# Reading a nanobody interface on a peroxiredoxin, one swap at a time

The target is a thioredoxin-dependent peroxiredoxin, an enzyme that breaks down peroxides; the sequence here may be only one domain of it.

Target sequence: MAKEPKNVTSFTAYPAPDFVLPSSVGGETSSAALKGSWFVLFFYPTDNTPTCTQEACDFSAALPEFEKLGVKLFGISKDSLKDHEKFIQKYGLRMPLLSDVDTSTINAFGSWTEKKLYGRAYMGTDRSTFIVDARGYVRQVWHKVKVKGHIQDVLESLRHLLKT

The binder is a nanobody, a single antibody domain that meets its target mainly through three loops, CDR1, CDR2 and CDR3. Residues in both chains are counted straight along the sequence, not by an antibody numbering scheme.

Starting binder sequence: QVQLQESGGGLVQPGGSLRLSCSASGSVRNILTMGWYRQALGKQRELVANISRSDIEYYIDSVKGRFTISRDNAKNMVYLQMNSLKPEDTAVYFCNARQLLSLNSGYANFYWGQGTQVTVSS

This is the structural model for those sequences.
Amino acid sequence: MAKEPKNVTSFTAYPAPDFVLPSSVGGETSSAALKGSWFVLFFYPTDNTPTCTQEACDFSAALPEFEKLGVKLFGISKDSLKDHEKFIQKYGLRMPLLSDVDTSTINAFGSWTEKKLYGRAYMGTDRSTFIVDARGYVRQVWHKVKVKGHIQDVLESLRHLLKT
Amino acid sequence: QVQLQESGGGLVQPGGSLRLSCSASGSVRNILTMGWYRQALGKQRELVANISRSDIEYYIDSVKGRFTISRDNAKNMVYLQMNSLKPEDTAVYFCNARQLLSLNSGYANFYWGQGTQVTVSS
């Protein structure tokens, strides 16, 4: 399922790319301002599609668990802020969504990849999730995420990482 | 947190109109969305319409073209104009606000009014 193994003891931490992105809750969210906080980023292809909606709703429903752990949660896609507002309004999403219209942050995280639809190749966002620690280091990553069970995998990994 | 109070419900015949009002008070900062949900007897509460702080309106399919949401920011009011009412619109209508819980987290929570009954019957 994911490129990276679940077992955090086999994972080599690396600095997360820097970013500054417009936020659905106003202003910008930056990697620099997030220093001192653990956070999770989930990258998804497109607002308002069935799989992306299920993923976003799952993360939103789990927000109390992330808050309890003291971990911030952000979704990222190439959709505009206006698209994010509509998506949030329709499904009642509770976490901020960041807008990466030029895909530079998606690409910097290694999540802008070649995909196929009906045999045609195109570039798109790999459904992926990153755990970033308070120093700004990636401590776990999932690529090519399958939504079923994913939130629980992320929370389990966070609980393990935060214990040590 | 925001406090919400609805008014304007009542009994109306099919094809009639009602206008619901919602007054927001208390802490009214950082409200991202205001709107209306409804709950019919024996059913779960469902979104009807909402409006964002950027004036983006959303309606469920069953009310499009019949209901109109609007707001008056100076009075902290949100309105739902309900036209061409049908028996299936019968429900308790709840005003709702999605308000930031914390600026640092960016997390929002839902806050509710007490509800106002709308009954569409001959």

The site on the target combines a helical face with neighbouring loops. The helices supply Leu63 and Glu67, then Lys82, Glu85, Lys86, Ile88, Gln89 and Lys90. The loops supply Ser24 and Val25 on one side and the run from Gly92 to Pro96 on the other, with Lys72 on a strand. It is a mixed surface: greasy patches, several positive charges, two acids and one very accessible glutamine.

In the starting pose, the binder's CDR2 lies along the helix around the target's Gln89. Its Asn50 hydrogen-bonds to that residue, and its Ile56 packs there. CDR3 reaches the loops: the binder's Tyr107 sits on the target's Leu63, Glu67 and Pro96, while Ala108 pairs backbone to backbone with the target's Arg94.

Every pose and every verdict below is computed by structure prediction; nothing has been measured at the bench. Each mutant is compared with the current lead, which changes only when a mutant is predicted to beat it. Try answering each question before reading on.

1. Does Phe110Pro, late in CDR3, make this nanobody a weaker binder of the target? No, it is predicted to be a much stronger one, and it becomes the current lead. The old Phe110 packs on the target's Gly92, whereas Pro110 makes only slight contact with the target's Arg94. The local contact shrinks, then, and the new contacts appear elsewhere: the binder's Thr33 and Tyr58 now pack on the target's Gln89, and Asn50 adds a backbone hydrogen bond to it. One inference is that a smaller side chain at 110 lets the rest of the binder settle better on Gln89.

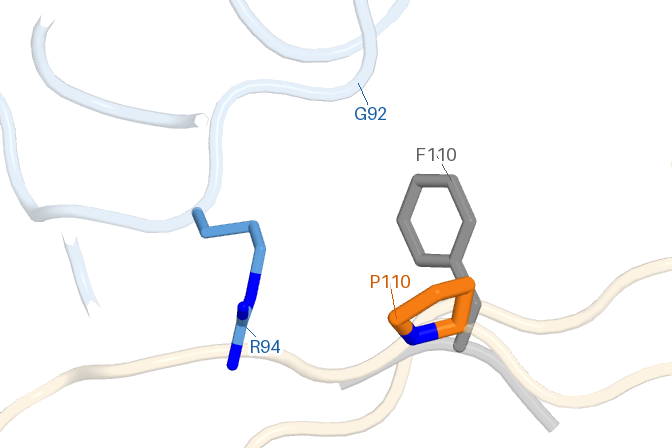
Phe110Pro in close-up, with the target's Gly92 and Arg94; the old side chain is gray, the new one orange and the target's residues blue. Here and below, any dashes link polar atoms that lie close in one sampled model; the text counts only contacts that most of the models share.

2. Quick sanity check on Asn50Gln, in CDR2: gain, loss or wash? Loss, and a large one by prediction, so the lead stays as it is. In the lead, Asn50 is tied closely to the target's Gln89, with hydrogen bonds from both its backbone and its side chain, plus packing. The Gln50 mutant has no reliably predicted pose, so there are no new contacts to compare. The two side chains carry the same polar group, so the likely problem is size: glutamine is longer, and this spot may have no room for it.

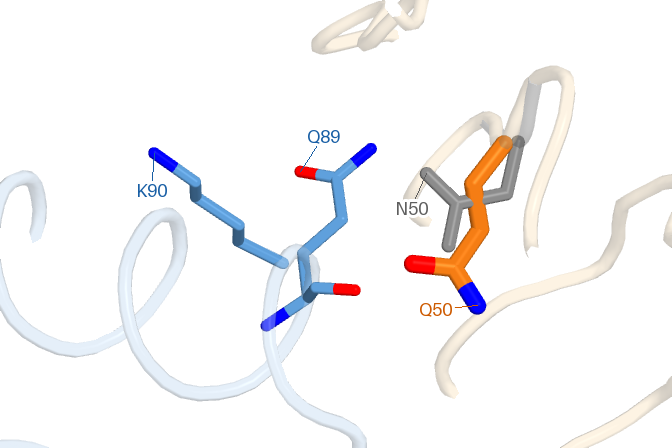
Asn50Gln, with the mutant laid onto the earlier design's pose, beside the target's Gln89 and Lys90.

3. How would you characterise the impact of Ala108Leu, in CDR3, on the bound state? It is predicted to be destabilised, and the swap is not kept. Both backbone hydrogen bonds to the target's Arg94 survive, and the binder's Pro110 now packs on that arginine too. What disappears is at the other end of the site, where Thr33 and Tyr58 no longer pack on the target's Gln89. Perhaps the bulkier leucine shifts the binder slightly, at the expense of those contacts.

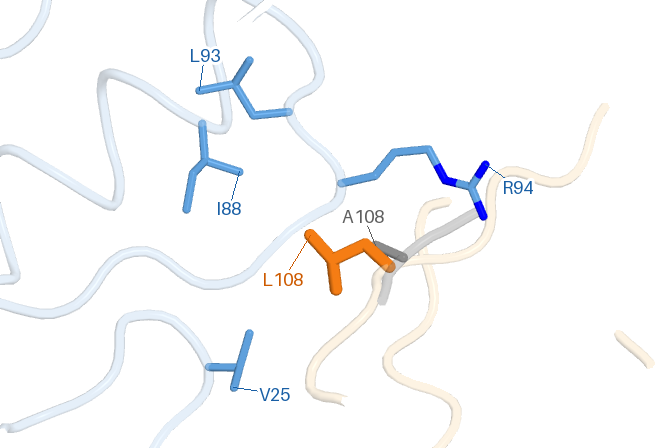
Ala108Leu in close-up, with the target's Val25, Ile88, Leu93 and Arg94.

4. How does the mutant carrying Leu32Phe and Thr33Ile in CDR1, together with Ala108Leu in CDR3, stack up against the current lead on binding? Ahead of it, by prediction, and all three swaps are carried forward. Leu32 had no steady contact with the target, while Phe32 packs on the target's Val25. Thr33 packed on Gln89 alone; Ile33 packs on both Ile88 and Gln89 of the target. Leu108 keeps the backbone bonds to Arg94. Since that leucine lost on its own, the CDR1 swaps seem to change its value, plausibly by adding apolar surface over Val25 and Ile88. Which of the two matters more is not resolved.

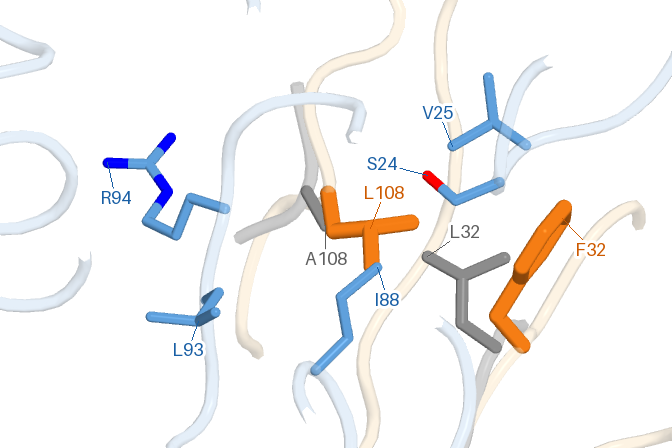
Leu32Phe and Ala108Leu in close-up, with the target's Ser24, Val25, Ile88, Leu93 and Arg94.

5. Does pairing Leu100Phe with Tyr107Arg, both in CDR3, make this a weaker binder of the target? Yes, much weaker by prediction, and the lead stands. Phe100 still packs on the target's Val25, just as Leu100 did. Tyr107 had packed on the target's Leu63, Glu67, Met95 and Pro96, and its side chain had hydrogen-bonded to the backbone of Val71 and Leu73. Arg107 keeps only Leu63 and Glu67, gaining a salt bridge to the latter. It also sits close to the target's Arg94, and that clash of positive charges may be part of the cost. Phe32 leaves Val25 as well, and the pair cannot be separated.

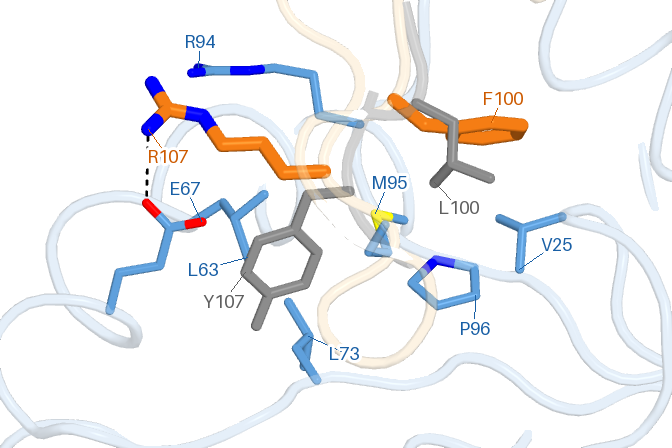
Leu100Phe and Tyr107Arg in close-up, with the target's Val25, Leu63, Glu67, Leu73, Arg94, Met95 and Pro96.

6. Quick check on Ile51Phe in CDR2 with Tyr107Val in CDR3: gain, loss or wash? A gain, by prediction, and this mutant becomes the current lead. Residue 51 only grazes the target's Gln89 both before and after. Val107 gives up Tyr107's hydrogen bonds and much of its packing, touching just the target's Leu63 and Arg94. Elsewhere, the binder's Ser54 gains a backbone hydrogen bond to Glu85, and Leu108 now packs on Val25. The contacts at the swapped positions don't explain the improvement, and the credit can't be divided between the two.

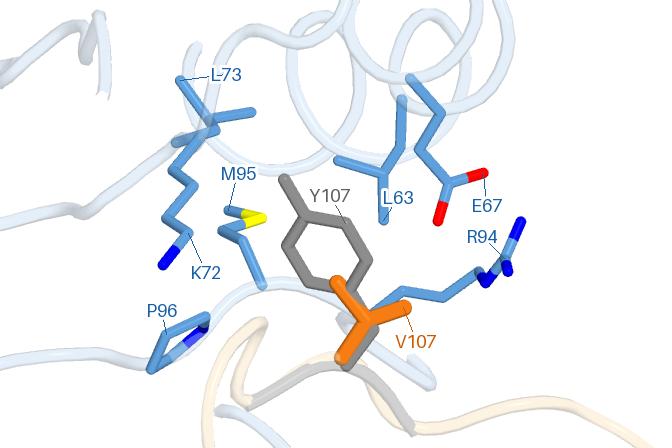
Tyr107Val in close-up, with the target's Leu63, Glu67, Lys72, Leu73, Arg94, Met95 and Pro96.

7. How would you characterise the impact of Arg98Asn, at the start of CDR3, on the bound state? Essentially unaltered, by prediction, so the lead is kept. The side chain of Arg98 hydrogen-bonds to the backbone of the target's Gly92; the shorter Asn98 merely grazes that glycine. Leu108 also loses its packing on Val25. That the prediction hardly moves suggests the arginine's bond contributes little.

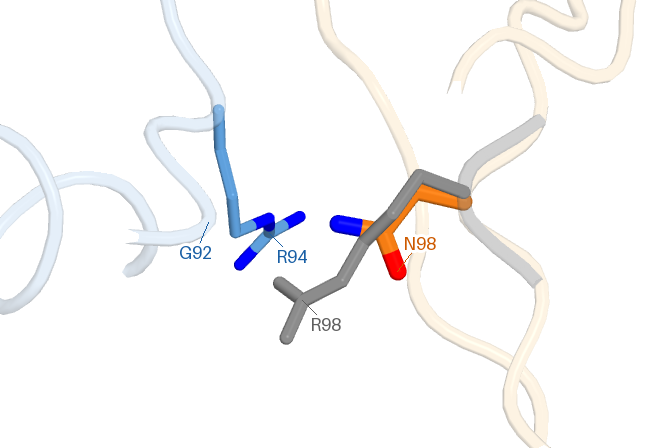
Arg98Asn in close-up, with the target's Gly92 and Arg94.

8. How does the Asn109Gln mutant, in CDR3, stack up against the current lead on binding? Roughly level, by prediction, and the lead does not change. Asn109 hydrogen-bonds to the target's Arg94, and so does Gln109. The likeliest reading is simple: the same polar group does the same job, and the extra length is tolerated here.

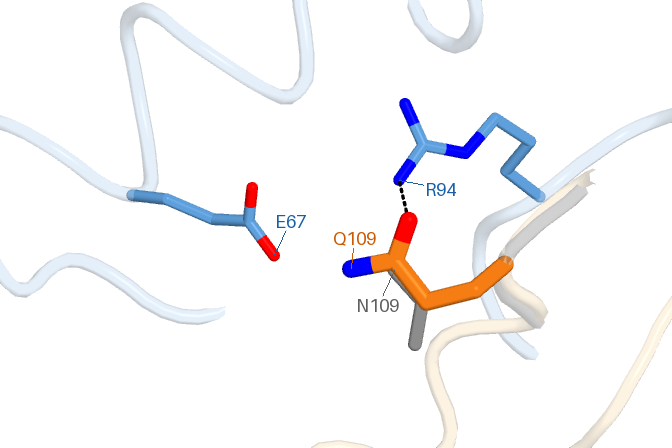
Asn109Gln in close-up, with the target's Glu67 and Arg94.

9. Does combining Val107Met with Asn109Trp, both in CDR3, make this a weaker binder of the target? Yes, weaker by prediction, and neither swap is kept. Met107 packs on the target's Leu63 and Glu67 in place of Leu63 and Arg94. Trp109 packs on Glu67 and Arg94, but the hydrogen bond Asn109 made to Arg94 is gone. Leu108 moves its packing from Val25 to Arg94. Losing a polar partner for Arg94 may hurt, though the two swaps were only tried together.

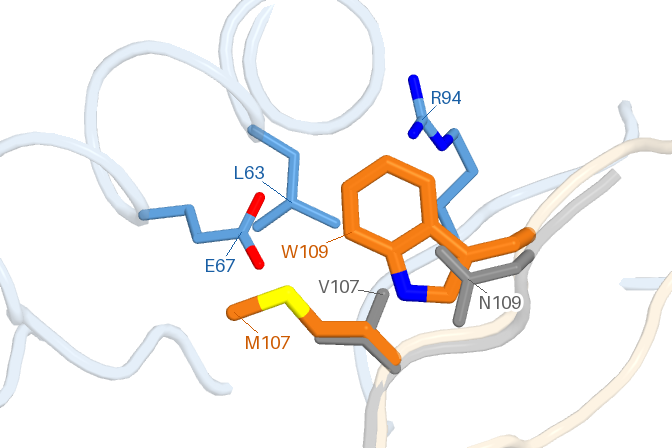
Val107Met and Asn109Trp in close-up, with the target's Leu63, Glu67 and Arg94.

10. Quick check on Phe32Val in CDR1 with Tyr58Lys in CDR2: gain, loss or wash? A loss, and a large one by prediction; the lead stays put. Phe32 packs on the target's Val25, while the smaller Val32 has no steady contact at all. Tyr58 packs on Gln89 and Lys90; Lys58 packs on Lys86 and Gln89. A positive side chain set against the target's lysine is a plausible liability, but the lost aromatic contact could matter just as much.

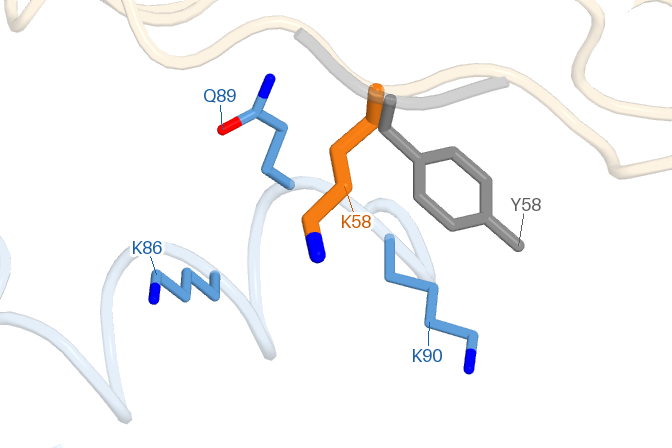
Tyr58Lys in close-up, with the target's Lys86, Gln89 and Lys90.

11. How would you characterise the impact of Ile56Met, in CDR2, on the bound state? Unaltered, as far as the prediction can tell, and the lead remains. Ile56 packs on the target's Lys86 and Gln89. Met56 packs on Lys82, Glu85 and Lys86 instead, and the backbone hydrogen bond to Gln89 is kept. One flexible, apolar side chain seems to replace another without much consequence.

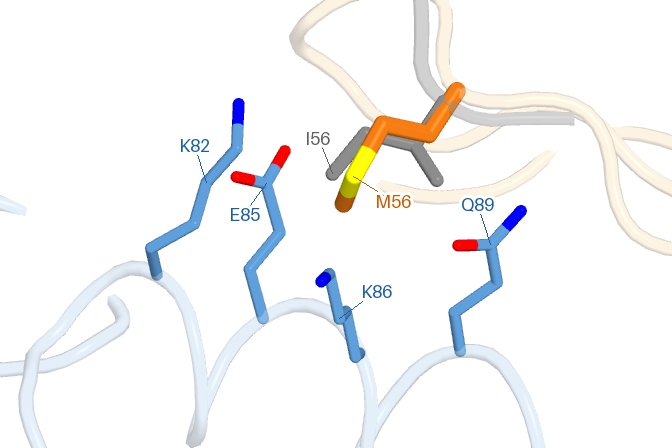
Ile56Met in close-up, with the target's Lys82, Glu85, Lys86 and Gln89.

12. How does the mutant with Asn50Arg in CDR2 and Ser105Thr in CDR3 stack up against the current lead on binding? Far behind it, by prediction, and it is set aside. Arg50 looks well connected: it keeps the backbone hydrogen bond to the target's Gln89 and the packing there, and its side chain bonds to the backbone of Gln89 and Lys90. Only the bond to Gln89's own side chain is missing. Residue 105 grazes the target's Pro96 either way. As with glutamine at 50, a longer side chain may simply fit badly, though this pair doesn't isolate it.

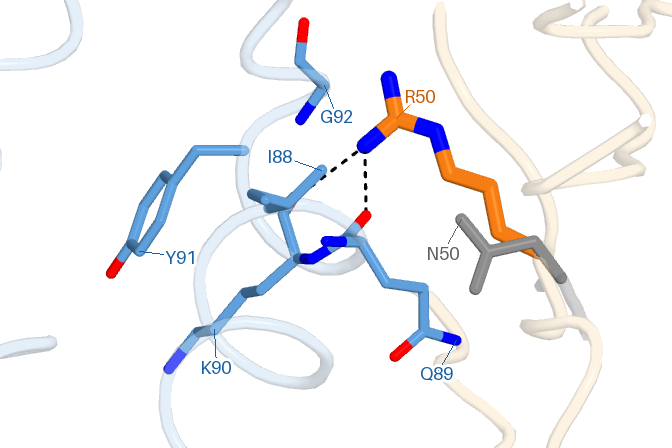
Asn50Arg in close-up, with the target's Ile88, Gln89, Lys90, Tyr91 and Gly92.

13. Do Ser54His, Ile56Gln and Tyr58Ile, all in CDR2, together make this a weaker binder of the target? No, predicted binding is about unchanged, and the lead holds. His54 keeps a hydrogen bond to the target's Glu85 but loses the one from its backbone. Gln56 packs on Lys82 and Lys86, bonds to Glu85 and Gln89, and retains its backbone bond to Gln89. Ile58 packs on Lys86 and Gln89 rather than Gln89 and Lys90. This edge of the site apparently accepts both polar and apolar neutral groups, although offsetting effects could be hidden within the trio.

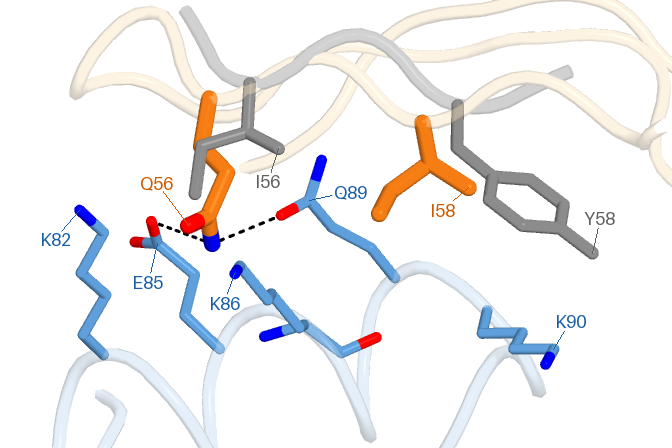
Ile56Gln and Tyr58Ile in close-up, with the target's Lys82, Glu85, Lys86, Gln89 and Lys90.

14. Quick check on Leu108Asp, in CDR3: gain, loss or wash? A loss, and a large one by prediction, so the lead is untouched. Leu108 packs on the target's Val25 and makes two backbone hydrogen bonds with Arg94. Asp108 forms a salt bridge with Arg94, but the packing and both backbone bonds vanish, and Phe32 also comes off Val25. The inference is that a charged group suits this greasy spot poorly, even with an arginine nearby to pair with.

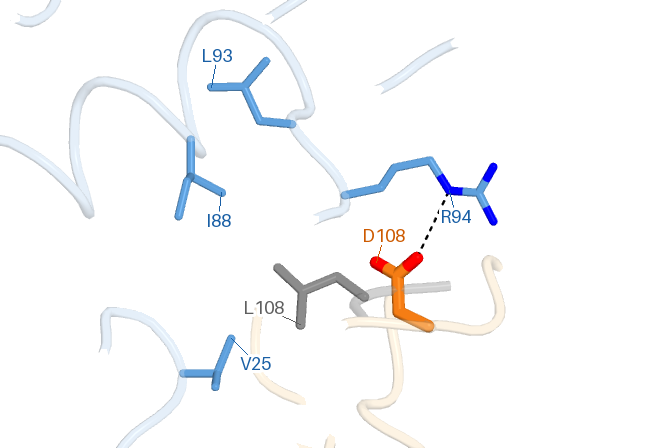
Leu108Asp in close-up, with the target's Val25, Ile88, Leu93 and Arg94.

15. How would you characterise the impact of Ser105Gly, in CDR3, on the bound state? More or less unaltered, by prediction, and the lead is retained. Ser105 just grazes the target's Pro96, and Gly105 lightly touches Val25, Lys72, Phe74 and Pro96. Some contacts shift elsewhere, including the loss of the binder Asn104's backbone bond to Lys72. A side chain that does so little is probably easy to remove.

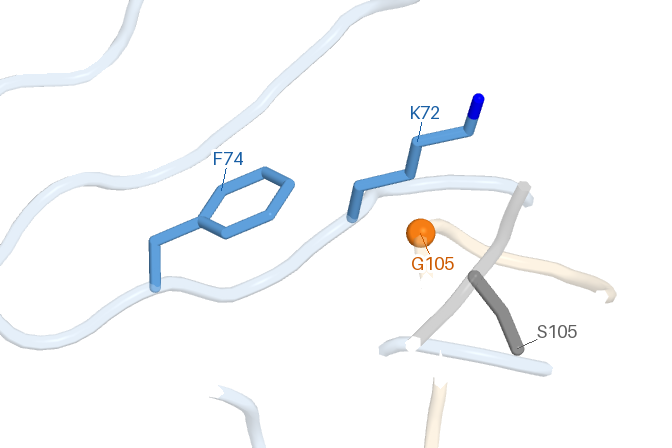
Ser105Gly in close-up, with the target's Lys72 and Phe74.

16. How does the Tyr58Asn mutant, in CDR2, stack up against the current lead on binding? Roughly level, by prediction, and the lead carries on. Tyr58 packs on the target's Gln89 and Lys90; Asn58 keeps Gln89 and lets go of Lys90. The aromatic ring appears dispensable here, which makes the charge of Lys58 a likelier suspect in the earlier failure, without proving it.

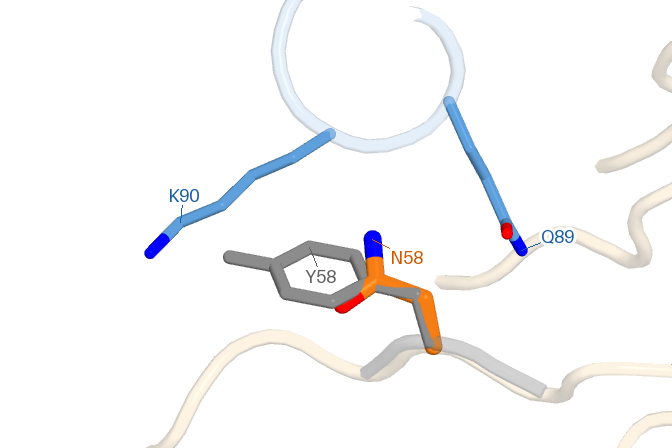
Tyr58Asn in close-up, with the target's Gln89 and Lys90.

17. Does the CDR3 trio Arg98Lys, Gly106Pro and Val107Tyr make this a weaker binder of the target? No, predicted binding is about the same, and the lead is not replaced. Lys98 packs on the target's Gly92 instead of hydrogen-bonding to its backbone. Pro106 packs on Pro96, which Gly106 only grazed. Tyr107 recovers its packing on Leu63, Glu67, Met95 and Pro96, and a bond to the backbone of Leu73. All that extra contact brings no predicted benefit, and the contacts don't say why.

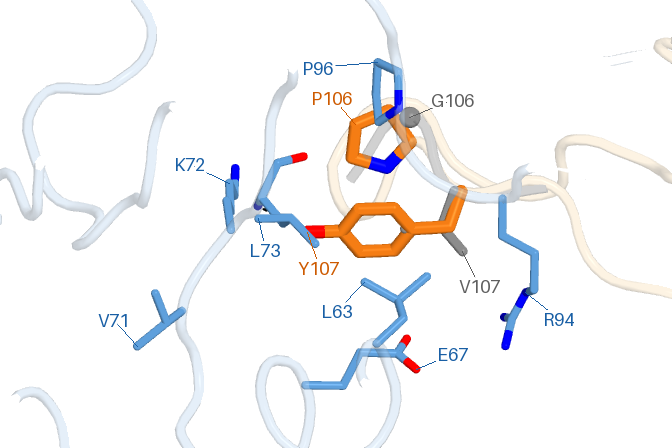
Gly106Pro and Val107Tyr in close-up, with the target's Leu63, Glu67, Val71, Lys72, Leu73, Arg94 and Pro96.

The best design overall is the one that took the lead with Ile51Phe and Tyr107Val. It also carries Phe110Pro, Leu32Phe, Thr33Ile and Ala108Leu, and it is predicted to bind far better than the starting nanobody.

Final binder sequence: QVQLQESGGGLVQPGGSLRLSCSASGSVRNIFIMGWYRQALGKQRELVANFSRSDIEYYIDSVKGRFTISRDNAKNMVYLQMNSLKPEDTAVYFCNARQLLSLNSGVLNPYWGQGTQVTVSS

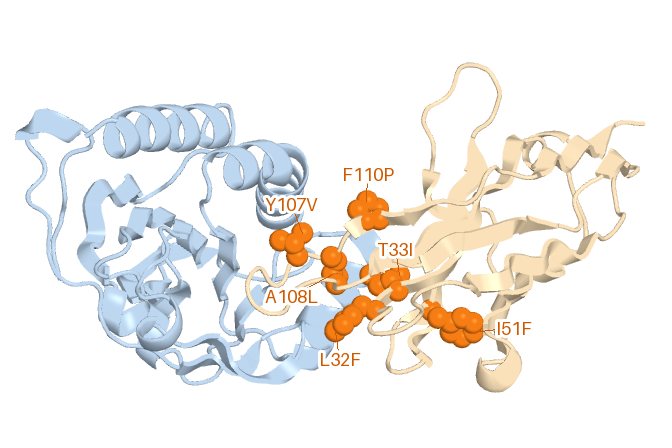
The whole final complex, with the target pale blue, the binder pale orange, and the side chains that differ from the start shown as orange spheres.

What does this target want from a binder? The predictions favor a compact, polar anchor on Gln89, and Asn50 fills that role. Gln50 fails badly alone and Arg50 fails badly in a pair, so longer side chains there look risky, however many bonds they seem to make.

Around Val25 and Ile88 the predictions favor greasy side chains: Phe32, Ile33, Leu100 and Leu108. These work as a group, since Leu108 loses when it arrives without the two CDR1 swaps. An acid at 108 is best avoided. At 110, proline is clearly preferred to phenylalanine.

Near Arg94, a neutral polar residue at 109 works well, whether asparagine or glutamine; tryptophan appears only in a losing pair. At 107, valine sits in the best design and tyrosine is tolerated in company, while arginine and methionine appear only in mutants that lose.

Along the lysine-rich helix, positions 56 and 58 accept several neutral side chains. Lysine at 58 is the one to be wary of, though it was tried only alongside the loss of Phe32. Positions 98 and 105 look forgiving, so they offer room to change other properties.

The broader lesson is that counting contacts is a poor guide. Several mutants here gain bonds or packing and are still predicted to bind no better, or much worse.